# Mutating an antibody Fv against the protease Prp

The target was the ribosomal processing cysteine protease Prp from Lachnospiraceae.

Target sequence: MPSVVFLYSERSETGMIHVKIRPDGLSVDGHAGAGPYGHDIVCAAVSALTFTLEAALRELSQDGIESCTEPAGHVSVKWQKLSDTGRAYVDAWFLGICMVANSYNCITFV

Starting Fv, with each chain numbered sequentially: VH: QVQLQESGGGLVNLGGSMTLSCVASGFTFQFYVMSWVRQTPEKTLELVAAIMFGEGLTYYPDTLKGRVTISRDNAKKTLYLQMSSLNFEDTALYYCARYEHVYHALGYWGQGTTVTVSS VL: DIELTQSPPSLPVSLGDQVSISCRSSQSLLDSDGYTALHWYLQKPGQSPKLVIYKADERYSGVPDRFSGSGSGTDFTLKISRVAAEDLGLYFCSQLTEDSLTFGSGTKLEIK

Computed backbone of the complex, before any changes:
């Protein structure tokens, strides 16, 4: 099969943080456990970015979201629709994730 | 203020080669998946190539593999398309387009550059 | 690749008409994550394509509410409740799932 167009295909390596973003939500997996160099720093940065996004969507743009932090090492945020402001917050979150991924090789986009 | 400006199109002989460029501004180019999409004279849209951010993995449709190469220069915020062994079916308006991760769709397109293959 | 067949290929209208454009996929567009990556674009004369509907039924930012999308699986519809002059042009459905990005055959919305 040819490579997936515009999809971050991957099956994770052990210890990588997996980031997914789709039109109806996002998820981050692999917060817990051992990983490659910088994993703990990346986990902290990704957590800060993700919980700030969740708060911004809930409190600043007042978008309806559903979030889940189970099982351990998993965070997801789901929505049916986002306001223009909420979408901008998600874009900012993704840029932050990309900056971390550019500095540390601990993130796989799926 | 996302802007994409294609260039490098023109008249090219059958069997020839050419390189198209797309200069981007108004966004952090290196963090976006970029693509080339062409529109034939019959107005059919076709993906020509895509390039991921990060490691820069590339995708090509099977019908174009081996004669098309997409590349990017993140420092110059420029996307490239190299085409070789051109045939009449390559005559088209070539668009540079940015993938929108939130929409899982191509949300920003340039104005296009026209390639005309003649004998 | 997934083929997208649009009908009709040309749709002559009067301003104010209600119209529907159909897109049929050769395979289900339901993604493994449970969403549908079917999008609609409008290419106005002399312009590049612009996203109108994403995820089959969601309006892109700035798109008037006279546009609506519906459908699931393999059959999708774009409706315009009252066609305005700025709605004229070429409409494409597209999909971005699995291994490919493909576009429908196109529907030209034009004045009678």

All structures and binding outcomes here are predictions from computed models, not measurements.

## Round 1: heavy F31Y

Heavy F31, in CDR-H1, rested on the target's helical residues L95, C98 and M99. With F31Y, the predicted affinity for the target stayed about where it was.

Tyrosine covered the same patch, suggesting that the ring mattered and the hydroxyl added little. Elsewhere, light K55 lost a hydrogen bond to the backbone of target Q80. The starting design remained the current lead.

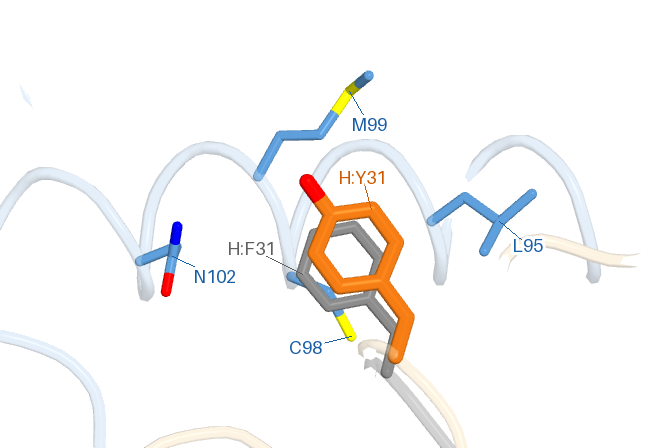
Heavy F31Y is shown with the old side chain in gray, the new one in orange and target L95, C98, M99 and N102 in blue. Only one of the repeated predictions is pictured each time, with dashes for its possible hydrogen bonds; the description keeps to bonds found in a majority of the models.

## Round 2: heavy H101F

Heavy H101, in CDR-H3, lay against target F94. With H101F introduced, the predicted affinity fell sharply.

The mutant could not be placed reliably on the target. Phenylalanine is aromatic but lacks histidine's hydrogen-bonding nitrogens, which may have mattered near target D91. The mutation was dropped.

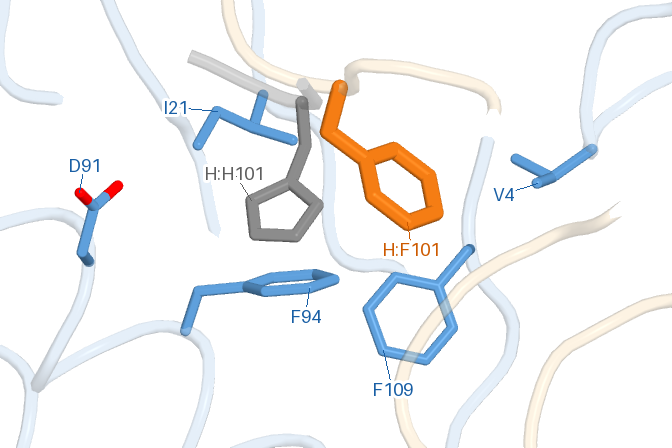
Heavy H101F is shown among target V4, I21, D91, F94 and F109.

## Round 3: light Y35R

Light Y35, in CDR-L1, leaned on target R22 and P23. Scoring Y35R suggested much poorer binding.

No dependable model of the complex emerged. Arginine probably gave up the ring's packing while bringing a positive charge close to target R22. The current lead kept its tyrosine.

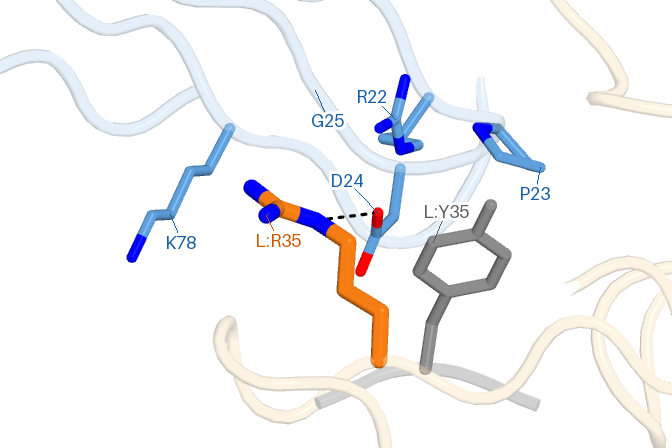
Light Y35R appears beside target R22, P23, D24 and K78.

## Round 4: light D99L

Light D99, in CDR-L3, only grazed target V4. With D99L, the predicted affinity dropped steeply.

The binding geometry became uncertain, and such a faint original contact did not explain the loss. Aspartate may have supported the loop's shape or suited a position exposed to water. It stayed in place.

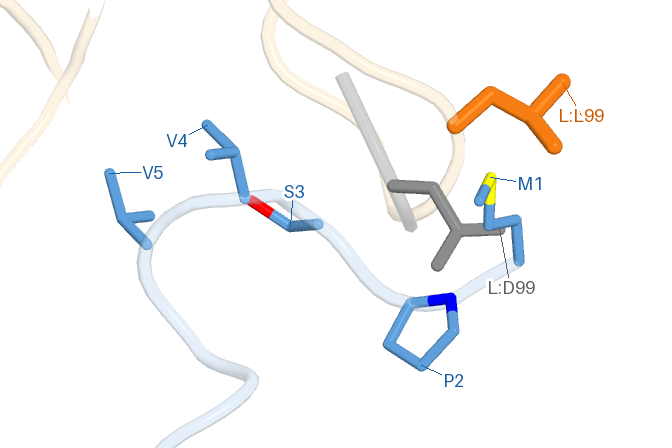
Light D99L is drawn with target residues M1 through V5.

## Round 5: heavy Y32F

Heavy Y32, in CDR-H1, touched target L95. With Y32F introduced, the computed affinity fell a long way.

The model gave no trustworthy arrangement of the partners. Only a hydroxyl had been removed, and the contact with a leucine did not account for its apparent importance. The mutation was discarded.

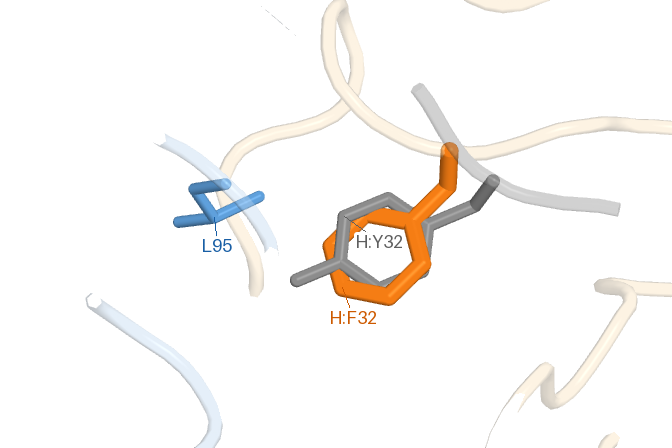
Heavy Y32F is shown next to target L95.

## Round 6: light L96G

Light L96, in CDR-L3, sat against target V5 and F6. Scoring L96G suggested poorer binding.

The mutant's contacts could not be assigned with confidence. Glycine has no side chain to cover these hydrophobic residues, and it may also have loosened the loop. Leucine was retained.

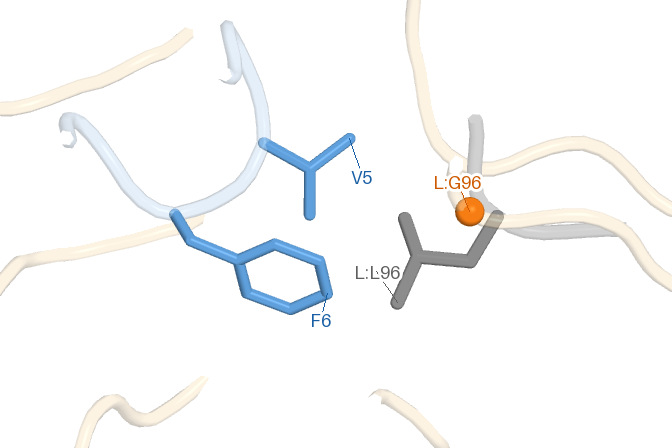
Light L96G appears with target V5 and F6.

## Round 7: heavy F31G and Y32I

In CDR-H1, heavy F31 covered target L95, C98 and M99, while heavy Y32 also met L95. With F31G and Y32I, the predicted affinity fell greatly.

No reliable bound structure resulted. Removing both rings plausibly stripped the packing from this helix. However, a milder change at heavy position 32 had already been costly, so the glycine could not be singled out. Neither mutation was kept.

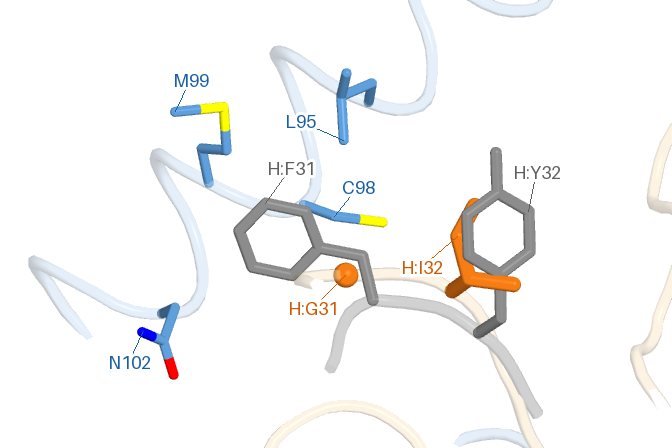
Heavy F31G and Y32I are drawn with target L95, C98, M99 and N102.

## Round 8: heavy Y103F and light S100H

Heavy Y103, in CDR-H3, lay along target R87 and hydrogen-bonded to it. Light S100, in CDR-L3, had no consistent target contact. With Y103F and S100H introduced, the predicted affinity fell.

The complex was too uncertain to inspect. Losing the tyrosine hydroxyl could have broken the bond to target R87, or the larger histidine could have disturbed CDR-L3. The current lead was unchanged.

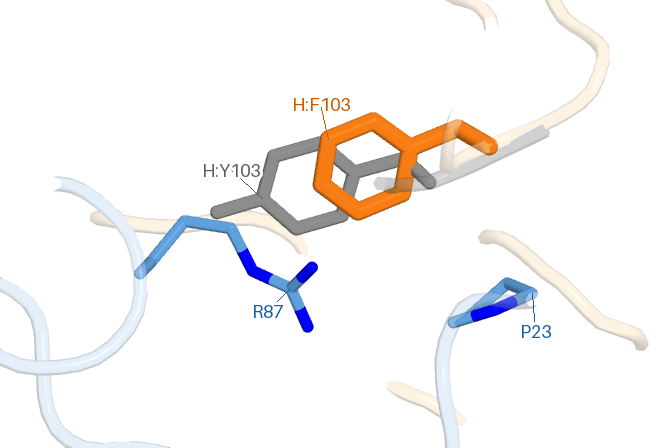
Heavy Y103F is shown near target P23 and R87.

## Round 9: light A37L

Light A37, in CDR-L1, made no lasting contact with the target. Scoring A37L suggested much better binding, and the mutant became the current lead.

Leucine reached target P23, probably filling space beside the nonpolar proline ring that alanine had left open. Heavy M52 gained contact with target V5, heavy V102 met target I21, and light Y35 formed a hydrogen bond to target D24. Meanwhile, heavy Y32, F53 and H104 lost their respective contacts with target L95, C98 and P23. Part of the benefit may therefore have come from a wider resettling of the interface.

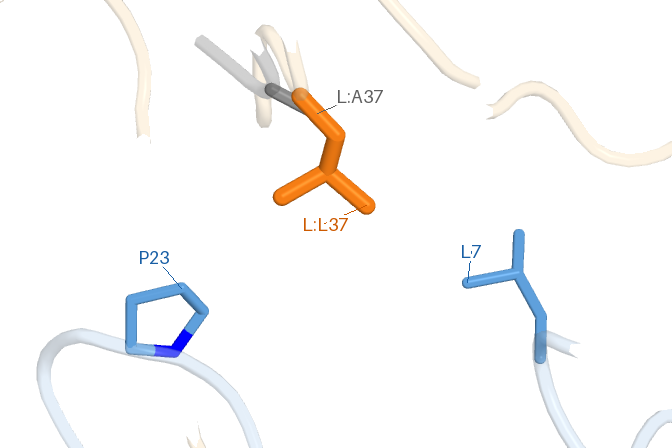
Light A37L appears with target L7 and P23.

## Round 10: heavy H104Q

In the current lead, heavy H104 of CDR-H3 hydrogen-bonded to the backbone of target F6 and I21 and nestled against L7, Y8 and R22. With H104Q, the predicted affinity fell sharply.

Glutamine touched target R22 and P23 but made neither backbone bond. Heavy V102 also lost target I21, although heavy Y32 regained target L95. The rigid histidine ring probably positioned its polar atoms in a way that flexible glutamine could not copy. Histidine stayed.

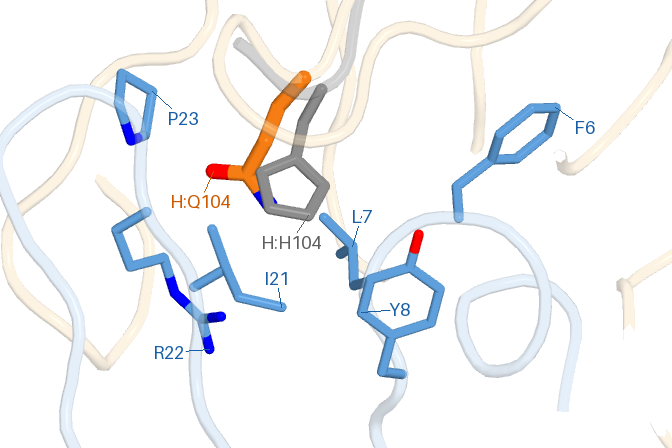
Heavy H104Q is shown among target F6, L7, Y8, I21, R22 and P23.

## Round 11: heavy M52Y and light K55W

Heavy M52, in CDR-H2, contacted target V5 and Y8, and light K55, in CDR-L2, rested on target P23. With M52Y and K55W introduced, the modelled affinity dropped far below that of the current lead.

The tyrosine met target F6, and the tryptophan met target R22 and P23, but the Fv shifted. Heavy Y59 moved from target V5 to V4, and light R59 lost its backbone hydrogen bond to target K81. One or both rings may have been too bulky for the existing fit. Both were rejected.

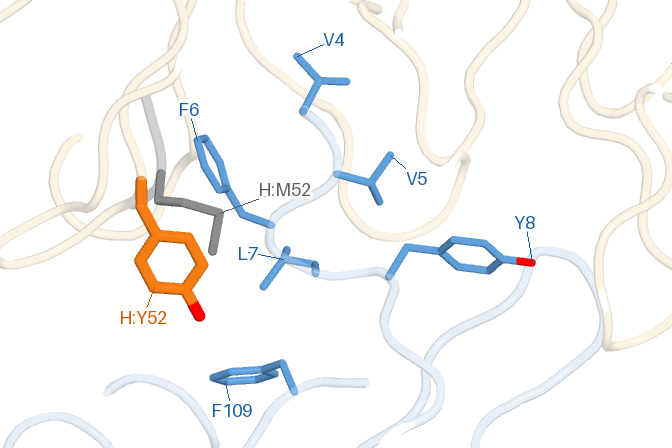
Heavy M52Y is drawn with target V4 through Y8 and F109.

## Round 12: heavy V102I and light E98D

Heavy V102, in CDR-H3, touched target I21. Light E98, in CDR-L3, made backbone hydrogen bonds with target S3 and lay against target L7. Scoring V102I with E98D suggested better binding, and both entered the current lead.

Isoleucine kept target I21 and also reached V90, whereas the shorter aspartate merely brushed target P2 and S3. Heavy M52 traded target V5 for L7, heavy F53 regained target C98, and heavy Y59 lost target V5. Light Y60 replaced heavy Y103 as a hydrogen-bond partner of target R87. Fuller hydrophobic packing was a plausible cause, but neither mutation was tested alone.

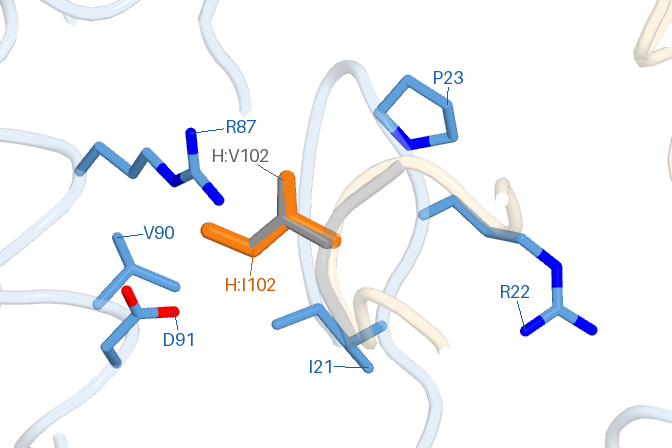
Heavy V102I appears among target I21, R22, P23, R87, V90 and D91.

## Round 13: light E58N

Light E58, in CDR-L2, made only glancing contact with target Q80 and K81. With E58N, the predicted affinity fell.

Asparagine had no persistent target contact. Light Y35 also lost its packing against target P23, as did light Y60 against target R87. Glutamate's charge may have attracted target K81 even without a close salt bridge. The mutation was not carried forward.

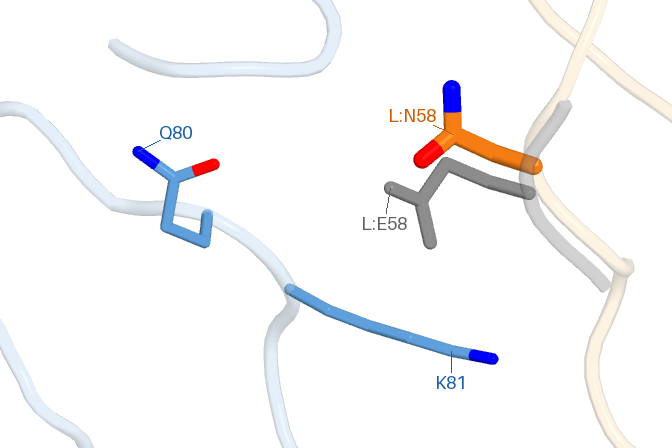
Light E58N is shown beside target Q80 and K81.

## Round 14: heavy A105D

Heavy A105, in CDR-H3, had no stable contact with the target. With A105D introduced, the predicted affinity rose, and this design became the current lead.

Aspartate did not engage the target either. However, heavy R98 no longer sat close to the like-charged target R87, heavy L57 gained contact with target S9, and heavy Y103 met target P23. The new negative charge may have acted indirectly, drawing heavy R98 away and easing the repulsion.

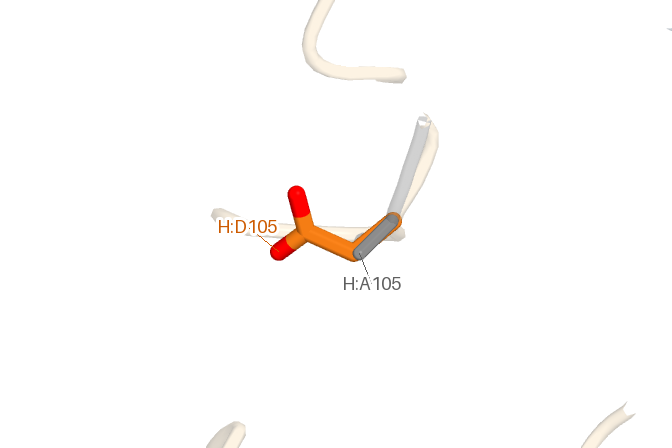
Heavy A105D is shown with no target residue near enough to draw.

## The resulting design

The best design carried light A37L, heavy V102I, light E98D and heavy A105D. It was predicted to bind far better than the starting Fv, and its interface was modelled with confidence.

Final sequences: VH: QVQLQESGGGLVNLGGSMTLSCVASGFTFQFYVMSWVRQTPEKTLELVAAIMFGEGLTYYPDTLKGRVTISRDNAKKTLYLQMSSLNFEDTALYYCARYEHIYHDLGYWGQGTTVTVSS VL: DIELTQSPPSLPVSLGDQVSISCRSSQSLLDSDGYTLLHWYLQKPGQSPKLVIYKADERYSGVPDRFSGSGSGTDFTLKISRVAAEDLGLYFCSQLTDDSLTFGSGTKLEIK

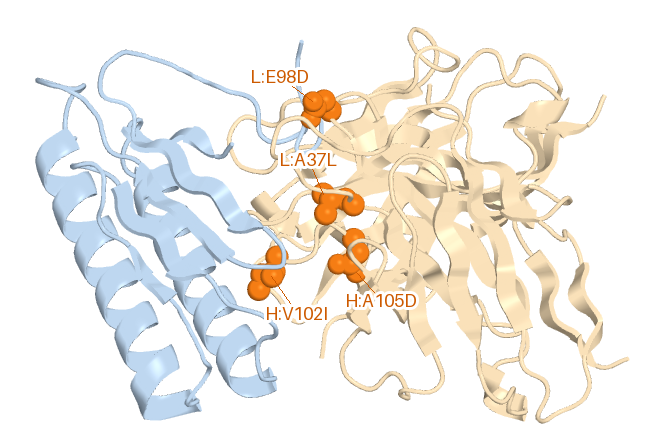
The whole complex is shown with the target in pale blue, the Fv in pale orange and the mutated side chains as orange spheres.

## What Prp wants from a binder

The predictions favored nonpolar packing around target P23, supplied by light Y35, Y54 and L37, the leucine that gave the largest gain. They also favored an aromatic ring at heavy 31 over target L95, C98 and M99, and leucine at light 96 against target F6. Isoleucine at heavy 102, facing target V90, was favored together with aspartate at light 98.

Among polar positions, the models preferred histidine at heavy 101 and 104, which in the final complex hydrogen-bonded to target D91 and the I21 backbone, respectively. Acidic side chains suited the target's basic residues: light D33 paired with target K20 and R22, heavy E55 with target R11, and heavy E100 with target R87. Acids were also preferred at light 58, light 99 and heavy 105, despite little or no direct contact.

The predictions argued against a positive charge at light 35, glycine in place of a packing side chain, and large rings introduced together at heavy 52 and light 55. They also discouraged assuming that a conservative swap is safe, since even heavy Y32F carried a large predicted cost.